# Nanobody mutations against a SnoaL-like domain-containing protein

Target, a SnoaL-like domain-containing protein from Actinomycetes: MTTTATPVLARWFEYMDSDDPDRVLTMITDDFVMSVQFSRGGGASTEFVGDRAALIGYLAQREKSTLVHHLDAGAVVDGHELVLGRTTRDGAFEASFNASAQVDADGRVRRLLIARTPELSFAR

Starting nanobody, numbered sequentially along the chain: QLQLVESGGGLVQAGGSMRLSCAASGSISGYAFGWHRQAPGKQRELVAAILNEYSGADDSVKGRFTISRDNTKNTVYLQMNSLKVEDTAVYYCARLGRGSPGGNYWGQGTQVTVSS

All structures and binding effects here come from evaluating computer-modelled interfaces, not from measurements.

## Design 1: Y54→M and R98→F

The nanobody loses an aromatic ring in CDR2 and trades a positive charge for one in CDR3. The starting sequence has no reliable placement on the target, so its contacts are unknown. Predicted affinity falls. The variant's placement is also uncertain, and neither mutation is kept.

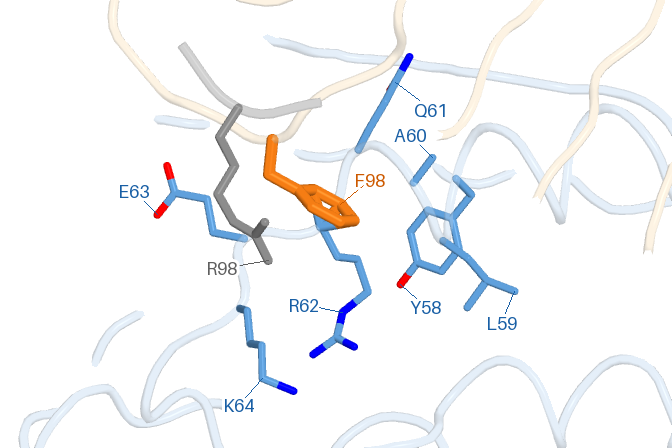
R98→F near target residues Y58 to K64, with the parent overlaid on the new pose, the old side chain gray, the new one orange and the target blue. Throughout, dashed lines are the polar contacts of just the one model drawn; only those that persist from model to model count as bonds in the text.

## Design 2: S55→W and G56→I

Two small CDR2 residues with no known partners become bulky and hydrophobic. The pair is expected to hurt and is dropped. No trustworthy interface emerges to explain why.

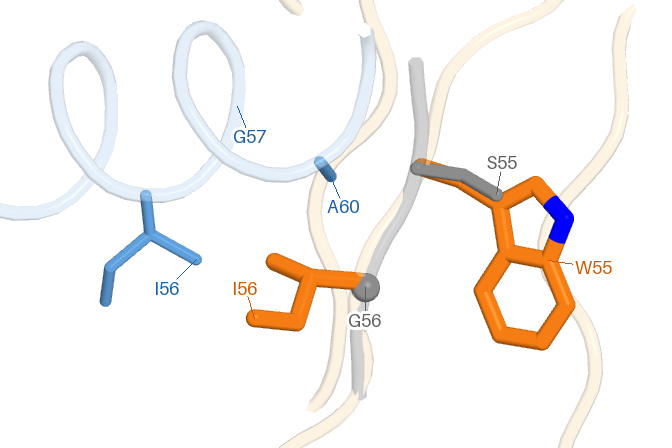
S55→W and G56→I, overlaid near target I56, G57 and A60.

## Design 3: G56→V and R98→K

CDR2 gains a branched side chain, while CDR3 swaps one positive residue for another. This design comes out behind the parent sequence in the prediction, with contacts unresolved in both.

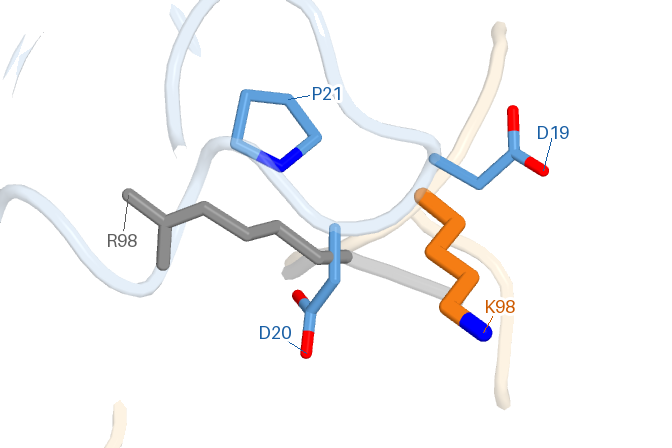
R98→K, overlaid near target D19, D20 and P21.

## Design 4: L96→S

A CDR3 leucine with undetermined contacts becomes a small, polar serine. The mutation is expected to reduce affinity, so leucine stays. Lost hydrophobic surface could be responsible, but there is no dependable pose to check.

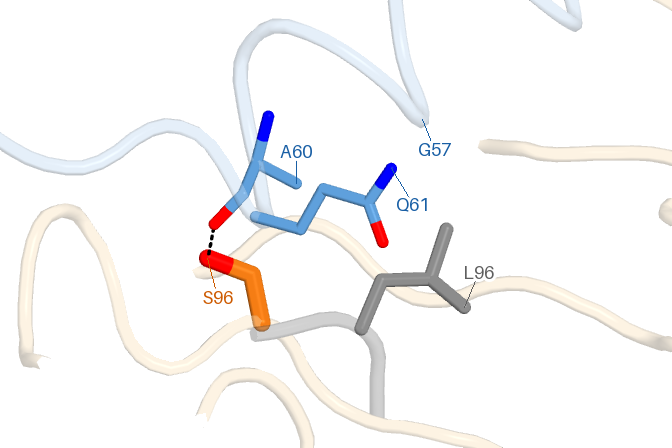
L96→S with target G57, A60 and Q61.

## Design 5: A49→R and S55→G

CDR2 receives a long, charged arginine and a flexible glycine. Predicted affinity drops, and both are discarded. Neither the old nor the new residues can be assigned partners.

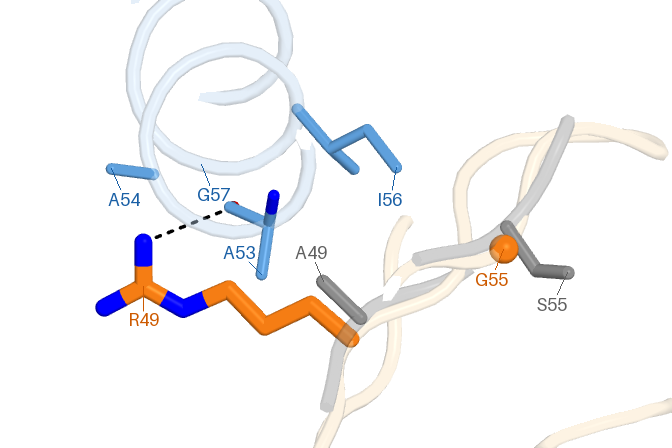
A49→R and S55→G with target A53, A54, I56 and G57.

## Design 6: A32→S and G56→R

This adds a hydroxyl in CDR1 and a positive charge in CDR2, at positions with no established contacts. The parent sequence stays ahead in the prediction, and the binding geometry remains unclear.

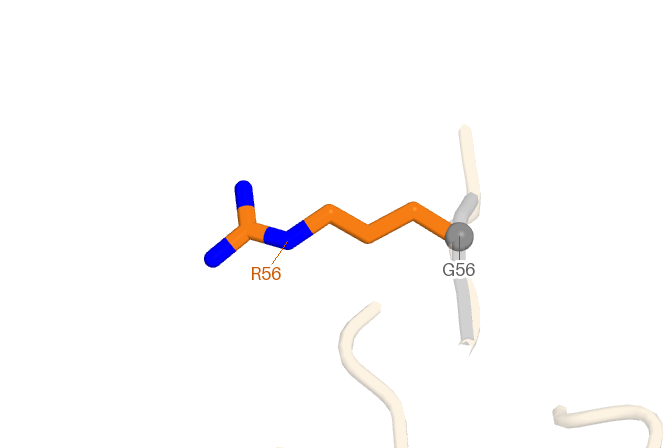
G56→R in overlay, with no target residue close enough to draw.

## Design 7: N52→S and S55→G

Two polar CDR2 residues, their partners unknown, are made smaller. Together the mutations are expected to hurt, so they are left behind. The model is too uncertain to suggest a cause.

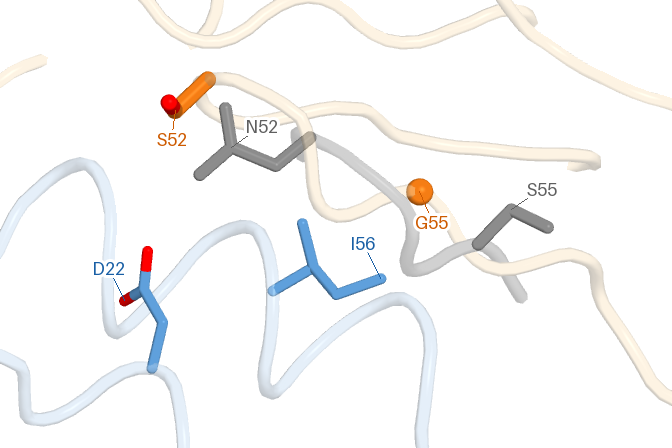
N52→S and S55→G with target D22 and I56.

## Design 8: A49→M and L51→N

In CDR2, alanine grows to methionine and a hydrophobic leucine becomes a polar amide. Predicted affinity falls below that of the parent sequence. Without a credible pose for either, the two effects cannot be separated.

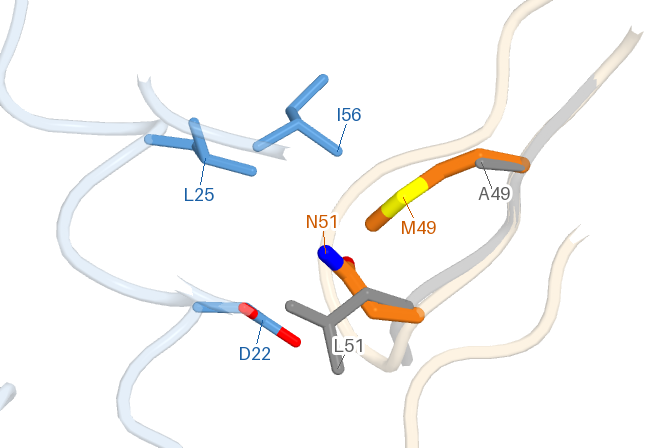
A49→M and L51→N, overlaid near target D22, L25 and I56.

## Design 9: A49→W and G56→L

Large hydrophobic groups replace two tiny CDR2 residues whose surroundings are undefined. The combination is expected to reduce affinity and is set aside. The added bulk brings no settled binding mode.

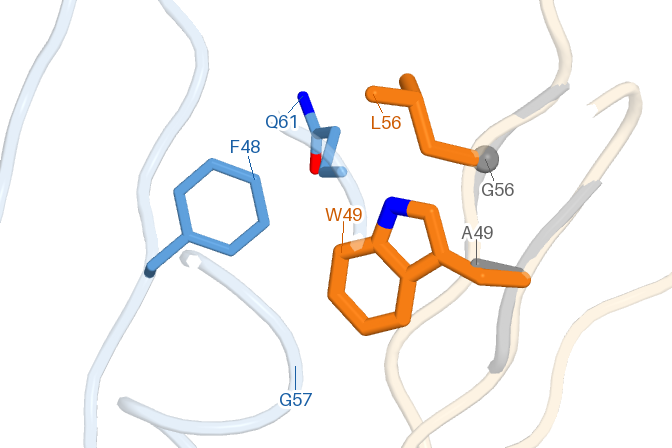
A49→W and G56→L, overlaid near target F48, G57 and Q61.

## Design 10: A49→D and I50→V

One CDR2 position gains a negative charge, and its neighbour is shortened by a carbon. The design trails the parent sequence in the prediction, with no reliable contacts before or after.

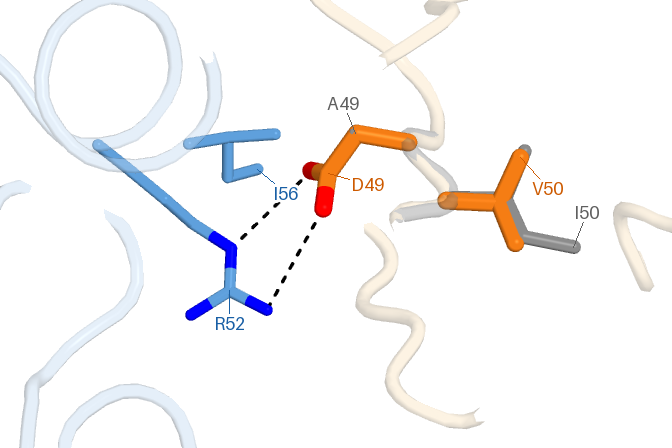
A49→D and I50→V, overlaid near target R52 and I56.

## Design 11: A32→L and R98→Q

CDR1 becomes more hydrophobic and CDR3 loses a charge, again at residues without assigned partners. Predicted affinity declines, so neither mutation carries forward. The docking remains too doubtful to interpret.

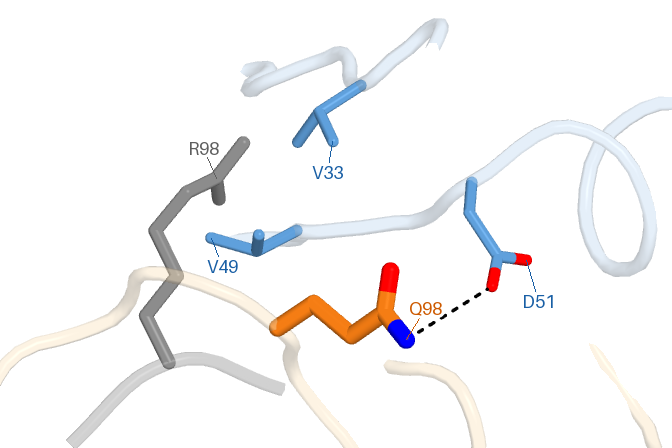
R98→Q, overlaid near target V33, V49 and D51.

## Design 12: A49→D and D58→Y

CDR2 gains an aspartate at one position and gives one up for tyrosine at another. This is expected to hurt, and the parent sequence is retained. Contacts are uncertain for both.

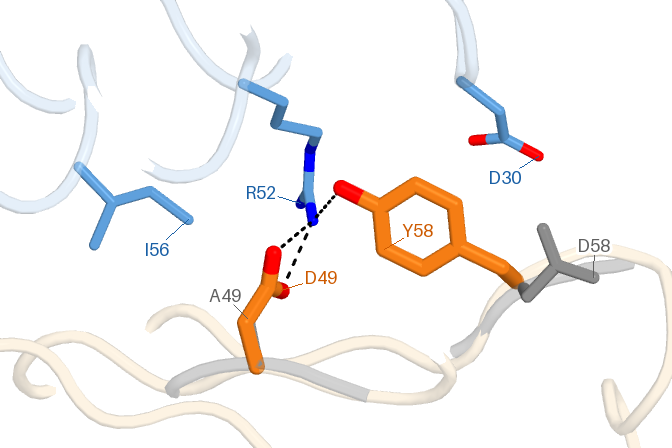
A49→D and D58→Y, overlaid near target D30, R52 and I56.

## Design 13: L51→I and G97→V

The parent sequence is still the starting nanobody, with its contacts unknown. A CDR2 side chain has its branch moved nearer the backbone, and a CDR3 glycine becomes valine. Predicted affinity rises sharply, and this becomes the parent sequence.

The nanobody now has a well-defined pose. Its I51 rests against I56 and A60 on a target helix, while V97 only grazes target A60 and Q61. Isoleucine plausibly suits that hydrophobic patch, and valine may help by restricting CDR3 flexibility. Since they arrive together, neither can take the credit alone.

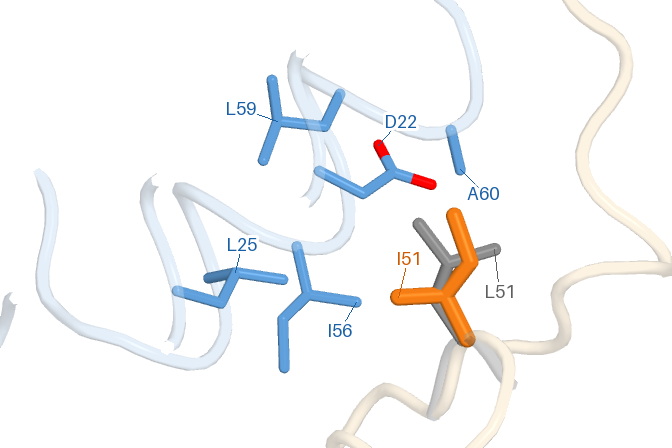
L51→I with target D22, L25, I56, L59 and A60.

## Design 14: L96→Y

Nanobody L96 in CDR3, which lies against target A60 and Q61, becomes tyrosine. The mutation is expected to enhance affinity and joins the parent sequence.

Y96 has the same partners, and framework residue L46 picks up a contact with target A54. A broad, flat ring probably covers this part of the helix better than leucine does.

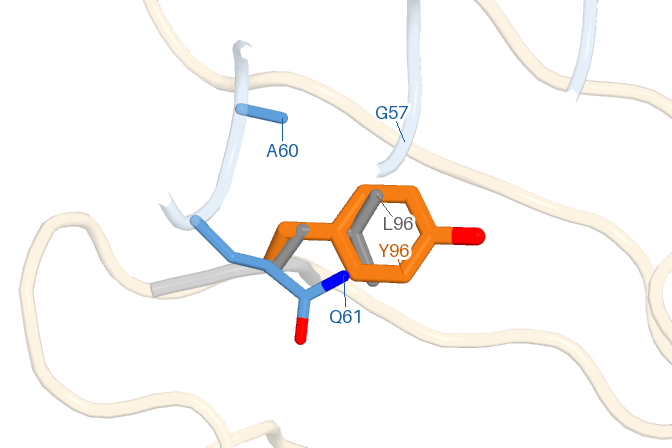
L96→Y with target G57, A60 and Q61.

## Design 15: N52→K and Y96→W

In the parent sequence, N52 of CDR2 just brushes target D22, and Y96 sits against target A60 and Q61. With lysine and tryptophan in their places, the design comes out ahead in the prediction, and both carry forward.

K52 forms salt bridges with target D20 and D22, and also packs against the latter. W96 extends the ring's coverage to target G57. Elsewhere, nanobody A49 gains contact with target A53, while L46 loses target A54.

Both mutations make chemical sense: lysine offers reach and a complementary charge, and a helix glycine leaves room for a large ring to lie close. This comparison does not show how much each contributes.

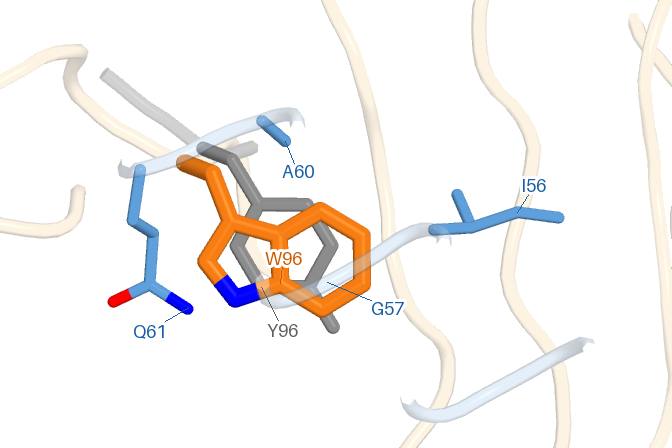
Y96→W with target I56, G57, A60 and Q61.

## Design 16: K52→N and N104→Q

Nanobody K52, which pairs with target D20 and D22, reverts to asparagine. N104 in CDR3, in glancing contact with target Q61, is lengthened to glutamine. Predicted affinity falls, and the parent sequence stands.

Neither new residue holds a stable contact. Nanobody I51 also loses its packing with target A60, as does Y54 with target D22 and D59 with target D51. The salt bridges may help seat all of CDR2, although N104→Q could share the blame.

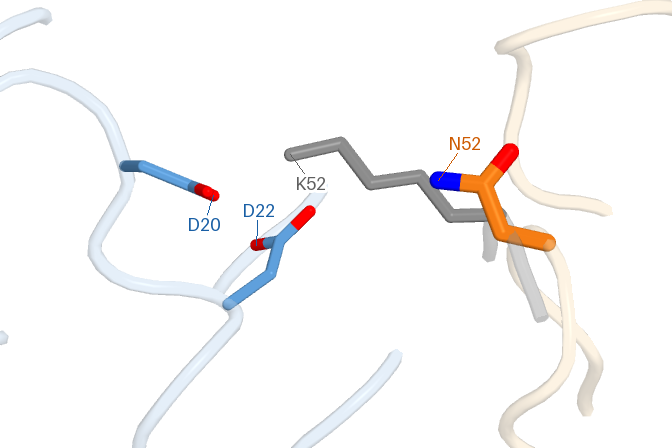
K52→N with target D20 and D22.

## Design 17: K52→S and R98→Q

Serine replaces the salt-bridging K52, and glutamine replaces CDR3's R98, which skims target L59, A60, Q61 and R62. The design comes out far behind in the prediction and is not kept.

S52 hydrogen-bonds to target D22, but the salt bridges are gone. Q98 lightly touches target A60, Q61, R62 and K64, and nanobody I51 adds a contact with target L59. Removing two positive charges may weaken attraction to the target's acidic residues. The larger drop than in design 16 hints that R98 matters, though its faint contacts do not explain how.

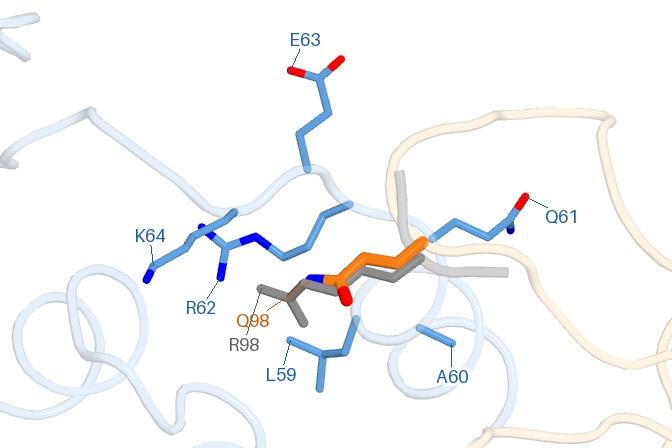
R98→Q with target residues L59 to K64.

## Design 18: W96→H

Nanobody W96, which spans target G57, A60 and Q61, becomes histidine. This single mutation is expected to reduce affinity greatly, so tryptophan stays.

H96 keeps only target A60, and nanobody A49 loses its packing with target A53. Histidine is probably too small and polar to cover this surface, so aromatic character alone seems insufficient.

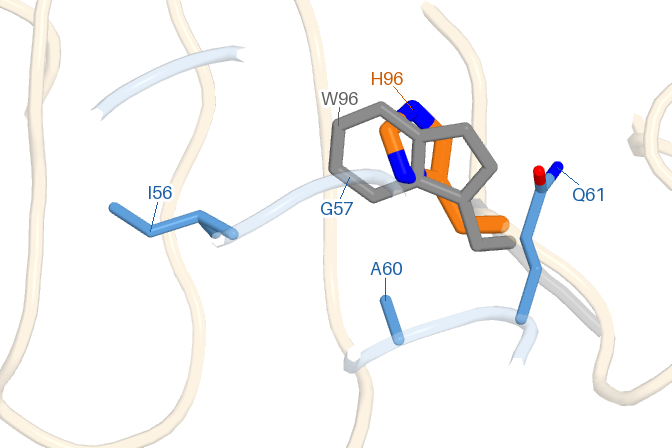
W96→H with target I56, G57, A60 and Q61.

## Design 19: K52→G and W96→Y

Glycine removes the side chain that pairs with target D20 and D22, and tyrosine replaces the ring over target G57, A60 and Q61. The pair is expected to hurt, and the parent sequence is unchanged.

G52 makes no lasting contact, Y96 does not reach target G57, and nanobody A49 again loses target A53. This roughly reverses design 15, which is consistent with a role for charge pairing, ring size or both.

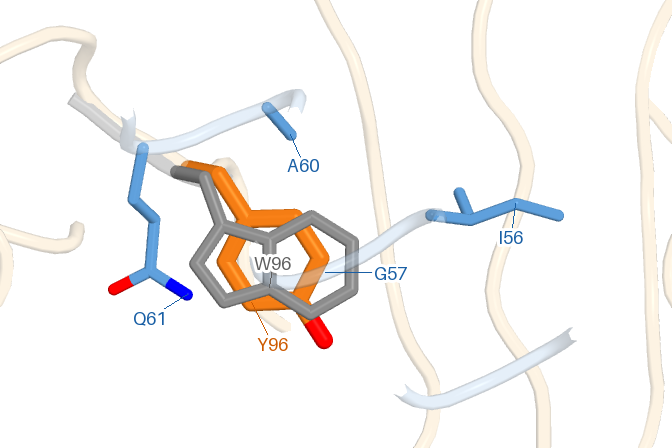
W96→Y with target I56, G57, A60 and Q61.

## The sequence with L51→I, N52→K, L96→W and G97→V

Design 15 is the best overall, far ahead of the start in the prediction and with a confidently modelled interface.

Its sequence: QLQLVESGGGLVQAGGSMRLSCAASGSISGYAFGWHRQAPGKQRELVAAIIKEYSGADDSVKGRFTISRDNTKNTVYLQMNSLKVEDTAVYYCARWVRGSPGGNYWGQGTQVTVSS

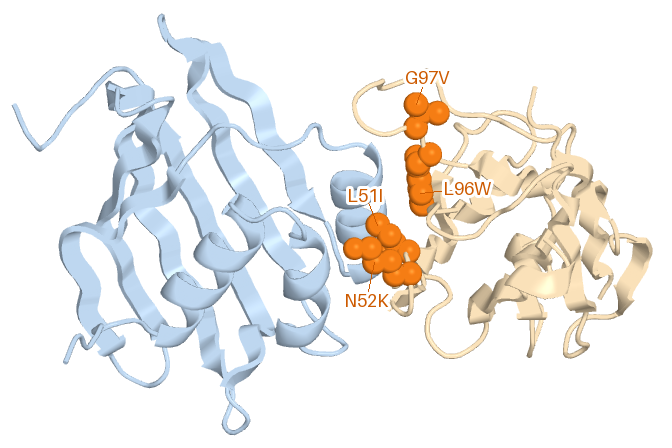
The whole complex, with the target pale blue, the nanobody pale orange and the side chains that differ from the start as orange spheres.

## What this target wants from a binder

The predictions favor hydrophobic coverage of the target helix running through A53, I56, G57, A60 and Q61. Nanobody position 96 does best with a large aromatic: tyrosine beats leucine, and tryptophan appears in the best design. Isoleucine at 51 and valine at 97 are favored as a pair. Beside that helix, the target's acidic D20 and D22 appear to suit a long, positive side chain at nanobody position 52.

Unchanged nanobody residues complete the modelled interface. L46 and A49 meet target A53, and Y54 lies against target D22, L25 and T26. Hydrogen bonds involving backbone atoms link nanobody S55, D59, K62 and G99 to target R52, D51, D30 and Q61, respectively. Nanobody D58 and D59 sit near the like-charged target D51, but no design isolates the effect of that repulsion.

The predictions argue against serine or histidine at nanobody position 96. They also disfavor removing the charge at 52, especially along with that at 98, and placing bulk or charge at 49 or 56. Those last warnings rest on paired mutations, and for 49 and 56 on designs without a reliable pose, so they are less certain.